User: The target is a VapC9 PIN-like domain-containing protein from Sulfolobaceae.

Target sequence: MFAVISPSAFPKLDVILKKFSDYKLIVTTYGVSYALKNHINIDFALDRGVWVRSYSHKSGTFSDLPVHEAEAIMVASDLQAILIAVDDKVKKEAERLGVKVMSPD

Starting minibinder: NSEAEEKSERQLAEILADGYKIIEEIAKKYGLSQKDVEEMKKDLRDAVENFKGFPPTDEQVKKIARFLKAFIEQSGEYIANQ

Folding the sequences together gives this model.
Amino acid sequence: MFAVISPSAFPKLDVILKKFSDYKLIVTTYGVSYALKNHINIDFALDRGVWVRSYSHKSGTFSDLPVHEAEAIMVASDLQAILIAVDDKVKKEAERLGVKVMSPD
Amino acid sequence: NSEAEEKSERQLAEILADGYKIIEEIAKKYGLSQKDVEEMKKDLRDAVENFKGFPPTDEQVKKIARFLKAFIEQSGEYIANQ
């Protein structure tokens, strides 16, 4: 079962890897770009078997969320995956689109 | 500055070219159709675009390459298991 990690939840990635070990965890390409730009280390996720996925459309046109959060929601919707999120606006938008949301802690 | 941006574009273009080669190898490994190959190439082009508004450092380019290689390999595996 897939679970997509909202980029704003990346600071809790170590907790997520432990709590959601039964899921195939996913980071998105805009999420990777966001992490690099903000000096958030997520490289170790690849060593832990986290998958990388992309959404090829311009996700920013779906909401006033940042494009990296919009992509995470759209990938979760496409895969019928849960979204692991911390930001309330991200959670509300995901739920509006029928994506199940879970918190990292 | 335009010199740093031009270098970044060349580095991302090299990542894309290498990615196409990896896509061909993955398609052979899993027996993927030409339709699947073209879709993977389109998805890679779109993913590379996600890094162009961010002129990365040389170190960050290496990280981008690692993540995009994983993206390709996992996309091929996902398609093969559908």

All structures and effects on binding here are computed predictions, not measurements.

How does the binder fare with Q74F?

Model: It underperforms the starting sequence in silico. Q74, in the binder's third helix, rests against target W51 and hydrogen-bonds to the backbone of target V52. Phenylalanine still meets W51 but has no side-chain group to make that bond, and binder Y78 also loses its contact with W51. These losses probably account for the result. The starting sequence remains the working design.

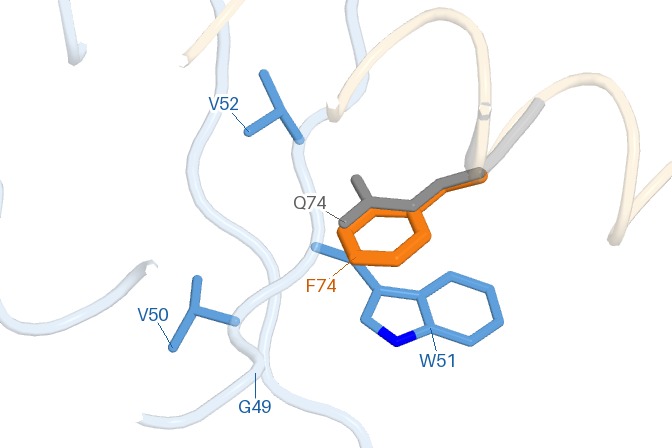
Q74F beside target G49, V50, W51 and V52, with the old side chain gray, the new one orange and target residues blue. Only one of the repeated predictions is pictured each time, with dashes for its possible hydrogen bonds; only those that persist from model to model count as bonds in the text.

User: What does K42G do?

Model: It is predicted to be neutral. K42, in the binder's second helix, only grazes target S56, and glycine makes no lasting contact. The lysine seems to contribute little to the interface, and the working design is unchanged.

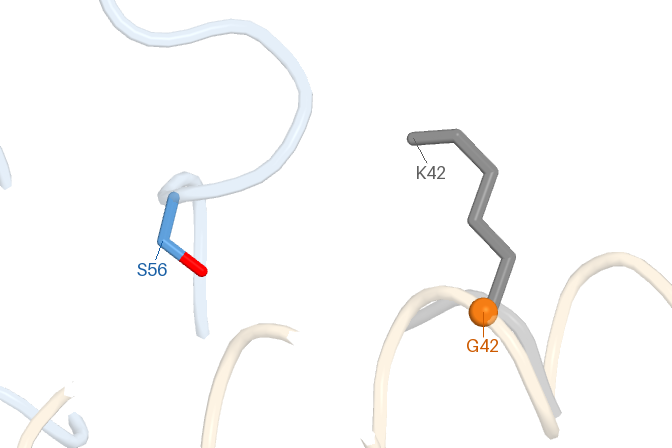
K42G near target S56.

User: And R66M, in the third helix?

Model: Predicted binding is about the same, so R66 stays. The arginine lies against target L46 and forms a salt bridge with target D47. Methionine gives up the charge pair, keeps L46 and adds packing against target D43. The new contact may offset the loss, or the salt bridge may be worth little.

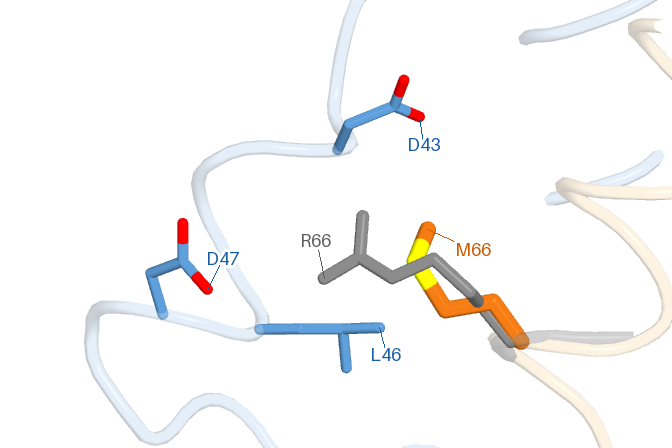
R66M with target D43, L46 and D47.

User: What about F67K next door?

Model: Predicted binding is far weaker, and the replacement is dropped. Binder F67 sits among target V32, I42, D43 and L46, a largely hydrophobic patch. The lysine design has no reliable predicted placement on the target, so its contacts cannot be described. Putting a charge where an aromatic ring covers nonpolar side chains is the likely problem.

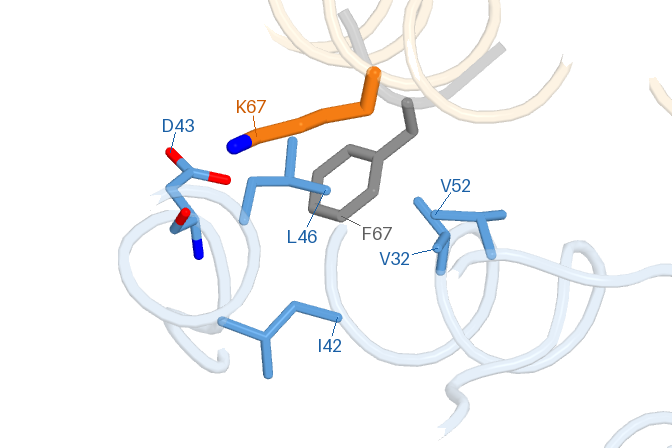
F67K overlaid on the working design's pose, with target V32, I42, D43, L46 and V52.

User: How does I64V compare?

Model: The modelled interface deteriorates. I64, in the binder's third helix, packs against target L36, whereas valine, one carbon smaller, hardly reaches it. Hydrophobic character alone appears insufficient without the length to close the gap. The working design keeps isoleucine.

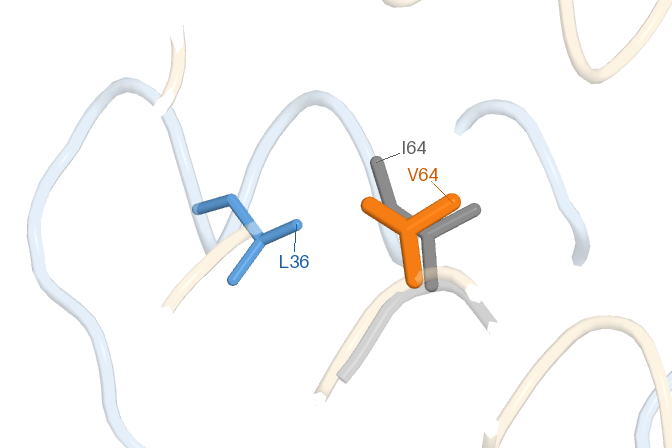
I64V opposite target L36.

User: What happens with Q74N?

Model: This design outperforms the working design in silico and takes its place. Asparagine preserves both the packing on target W51 and the hydrogen bond to the target V52 backbone. Elsewhere, binder A70 now meets V52, and binder D43 meets target S54. Binder N50 loses its hydrogen bonds to target T29 and Y30, and bonds to target S33 through its side chain instead of its backbone. The shorter amide may let the helix settle closer, although the mixed changes leave the cause uncertain.

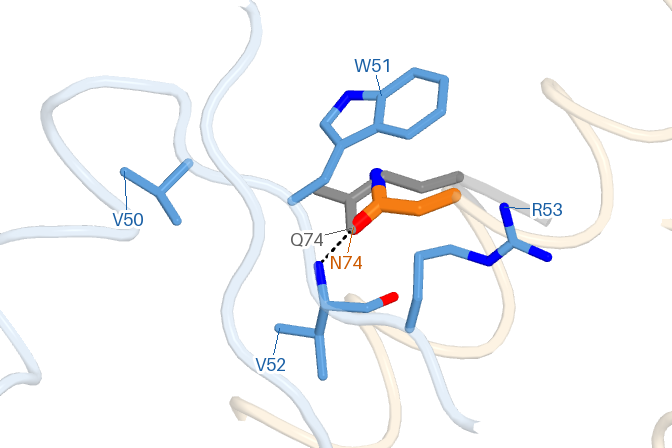
Q74N alongside target V50, W51, V52 and R53.

User: With N74 in place, what does E77D do?

Model: The modelled interface is essentially unchanged. Glutamate and aspartate at this third-helix position both lean on target W51, so the length of the acidic side chain seems unimportant. E77 is retained.

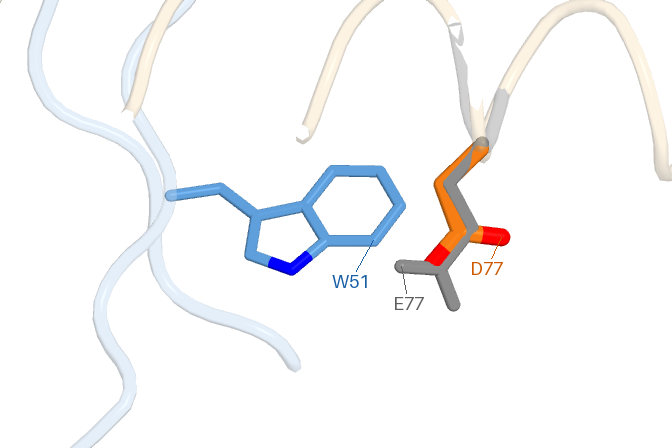
E77D next to target W51.

User: How about N50S, in the second helix?

Model: Predicted binding is stronger, and N50S joins Q74N in the working design. The asparagine touches target Y30 and hydrogen-bonds to target S33. Serine packs against both target T29 and Y30, hydrogen-bonds to T29 and bonds to S33 through its own backbone. Binder D43 loses contact with target S54, as does binder F54 with target L36, but the renewed polar fit against this target helix plausibly outweighs that.

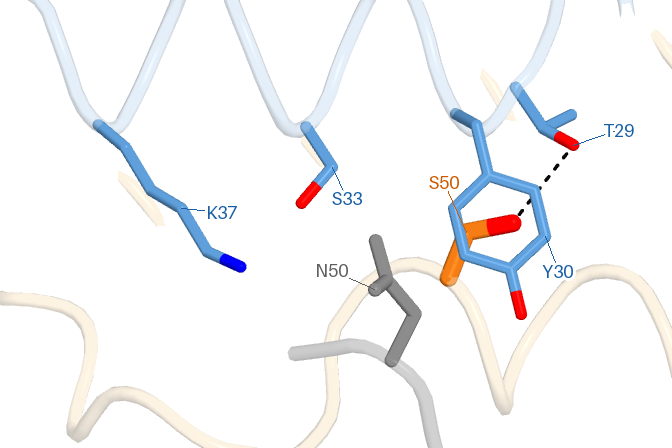
N50S with target T29, Y30, S33 and K37.

User: And S50E at the same position?

Model: It performs on a par with serine in silico, so S50 stays. Glutamate keeps serine's contacts and adds a hydrogen bond to the target Y30 backbone, while binder F54 regains target L36. However, it also brings a negative charge near target E71, and repulsion may cancel the gains. Since a longer residue is tolerated, serine's advantage over asparagine probably reflects bonding geometry more than size.

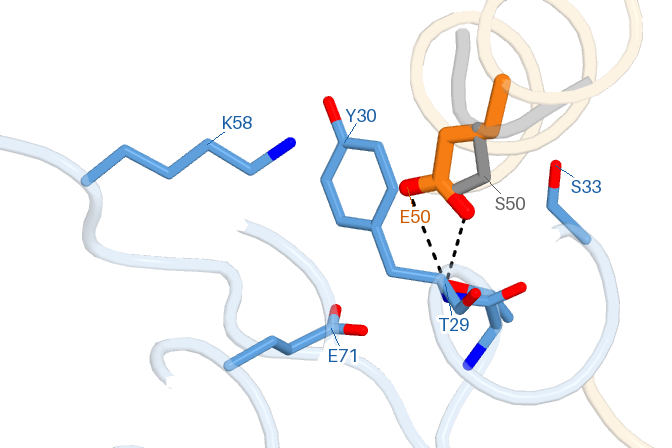
S50E among target T29, Y30, S33, K58 and E71.

User: What is the effect of F71H?

Model: The replacement is predicted to be neutral and is not carried forward. F71, in the binder's third helix, lies across target V52, R53 and S54. Histidine still packs on V52 and R53, reaches target T29 and hydrogen-bonds to S54, while binder S75 loses its hydrogen bond to R53. This looks like an even exchange between two flat rings.

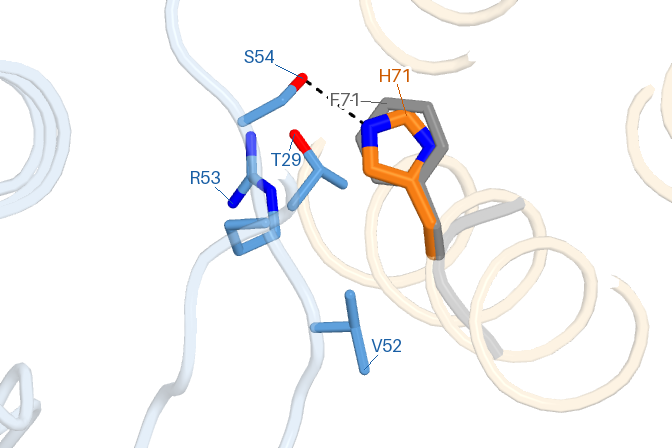
F71H with target T29, V52, R53 and S54.

User: And Y78V, further along that helix?

Model: Predicted binding hardly changes. The tyrosine spans target F2, W51, R53 and L79, while valine touches only W51. The contacts do not explain why losing so much coverage costs so little. The working design retains Y78.

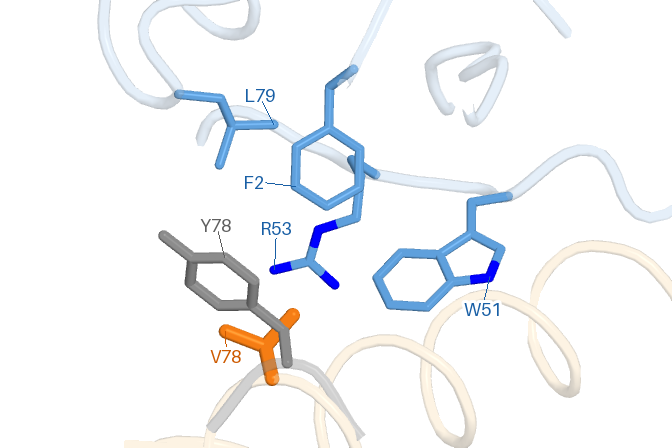
Y78V near target F2, W51, R53 and L79.

User: How does F67R fare?

Model: It is predicted to be strongly deleterious, so F67 stays. In place of phenylalanine's fit against target V32, I42, D43 and L46, there is no dependable binding arrangement. Arginine, like lysine, could in principle pair with D43, but both results suggest that the surrounding nonpolar residues dictate what belongs here.

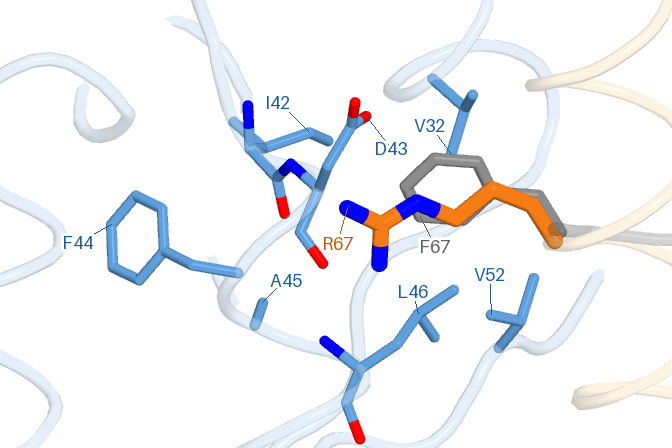
F67R overlaid on the working design's pose, with target V32, I42, D43, F44, A45, L46 and V52.

User: What about P56W?

Model: The modelled interface improves. P56, in the loop between the binder's second and third helices, has no consistent contact with the target. Tryptophan reaches target S33, L36 and K37. Binder S50 also gains a hydrogen bond to the target Y30 backbone, while binder F51 loses contact with L36. The broad indole ring probably helps by covering the leucine and the nonpolar stretch of the lysine. The working design now carries Q74N, N50S and P56W.

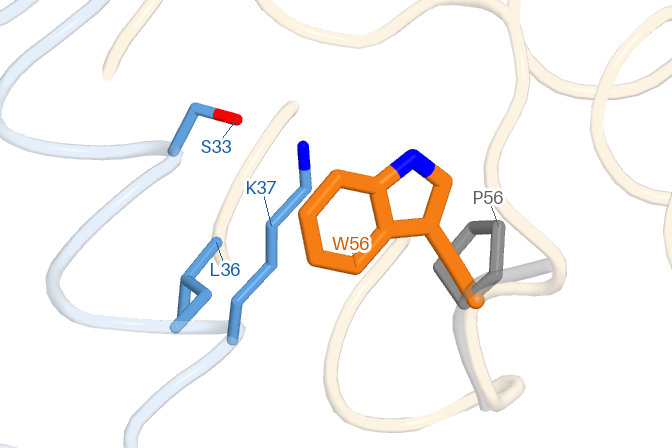
P56W beside target S33, L36 and K37.

User: What does A70M do?

Model: Predicted binding is weaker, and alanine is kept. A70, in the binder's third helix, sits against target V52, whereas methionine contacts target L46 instead. The space beside V52 may accommodate only a small side chain, forcing a longer one to turn away.

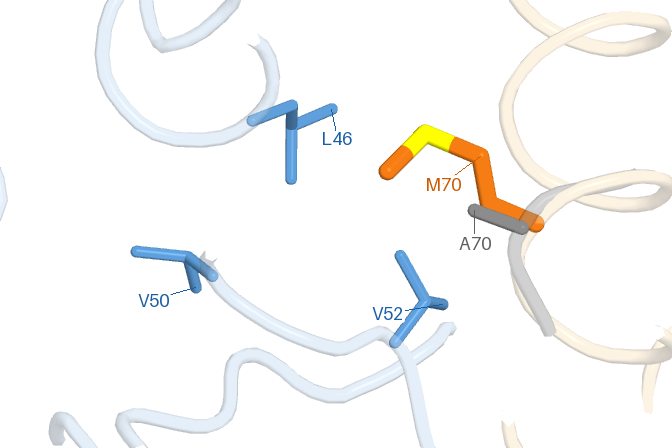
A70M with target L46, V50 and V52.

User: How does D46N compare?

Model: It is level with the working design in silico and is not adopted. D46, in the binder's second helix, rests on target S56, which asparagine only brushes. Neither the charge nor the closeness of this contact appears to matter much.

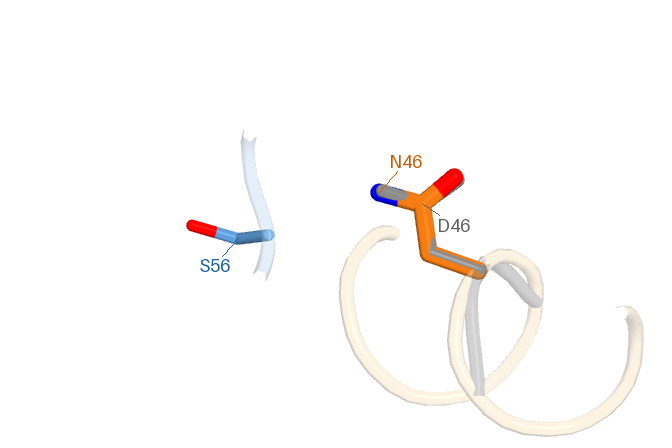
D46N opposite target S56.

User: And E49Y?

Model: The modelled interface neither improves nor deteriorates. Glutamate at this second-helix position scarcely reaches target Y30, and the same is true of tyrosine. An aromatic ring presumably adds little unless it can lie against the target. E49 stays.

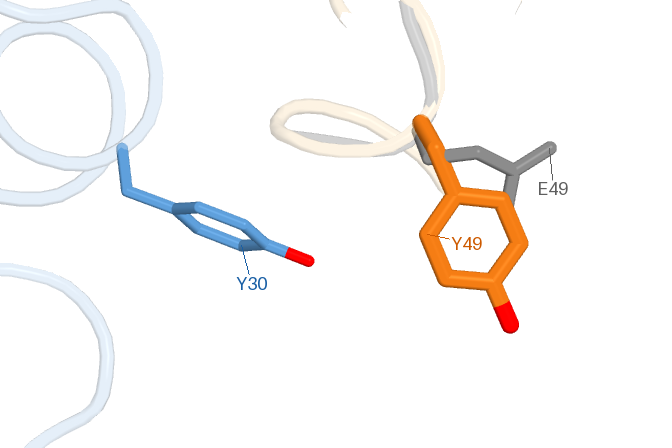
E49Y near target Y30.

User: What happens with E77L?

Model: It is predicted to be neutral, leaving the working design as it is. Leucine packs against target W51, just as glutamate and aspartate do, suggesting that this contact is indifferent to whether the side chain is acidic or hydrophobic.

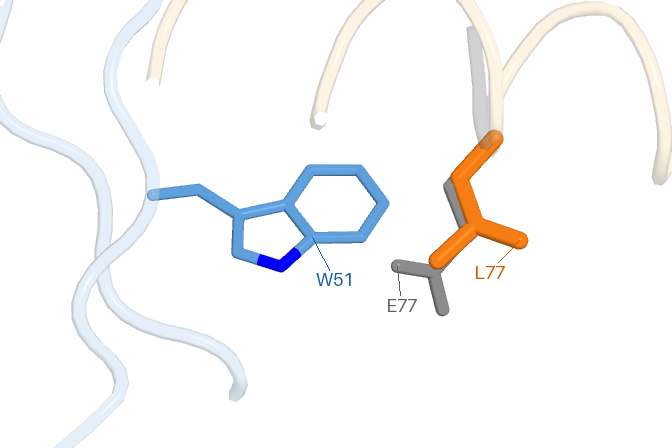
E77L next to target W51.

User: Which design ranks highest overall?

Model: The one combining N50S, P56W and Q74N. It far outperforms the starting sequence in silico, and its interface is predicted with confidence.

Its sequence: NSEAEEKSERQLAEILADGYKIIEEIAKKYGLSQKDVEEMKKDLRDAVESFKGFPWTDEQVKKIARFLKAFIENSGEYIANQ

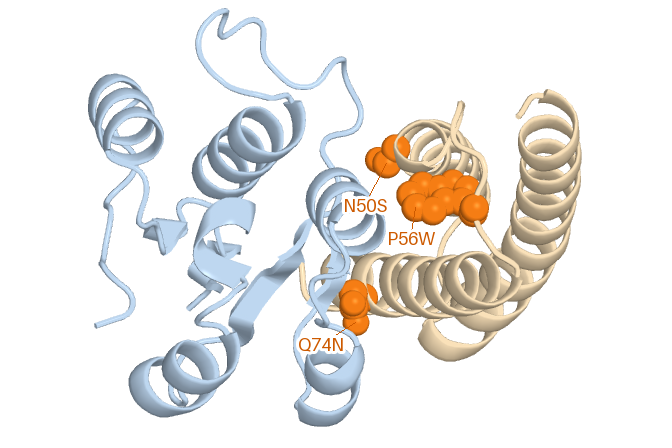
The whole final complex, with the target pale blue, the binder pale orange and binder S50, W56 and N74 as orange spheres.

User: What does this target want from a binder?

Model: The predictions favor a hydrophobic center on the binder's third helix, with F67 covering target V32, I42 and L46, and I64 long enough to reach target L36. Along the target strand containing W51 and V52, they favor a small alanine at binder position 70, a flat ring at 71, and a short amide at 74 that hydrogen-bonds to the strand's backbone.

Against the target helix running from T29 to K37, they favor a residue at binder position 50 that hydrogen-bonds to T29, such as serine or glutamate, and a tryptophan at 56 to cover target S33, L36 and K37. Binder K63 and R66 form salt bridges with target D43 and D47, respectively, although the first is untested and the second appears replaceable. Binder positions 42, 46, 49, 77 and 78 tolerate the replacements tried without predicted benefit.

Above all, the predictions argue against a positive charge at binder position 67. They also disfavor shortening 64 to valine, enlarging 70 to methionine, and exchanging the amide at 74 for a ring that cannot make its hydrogen bond.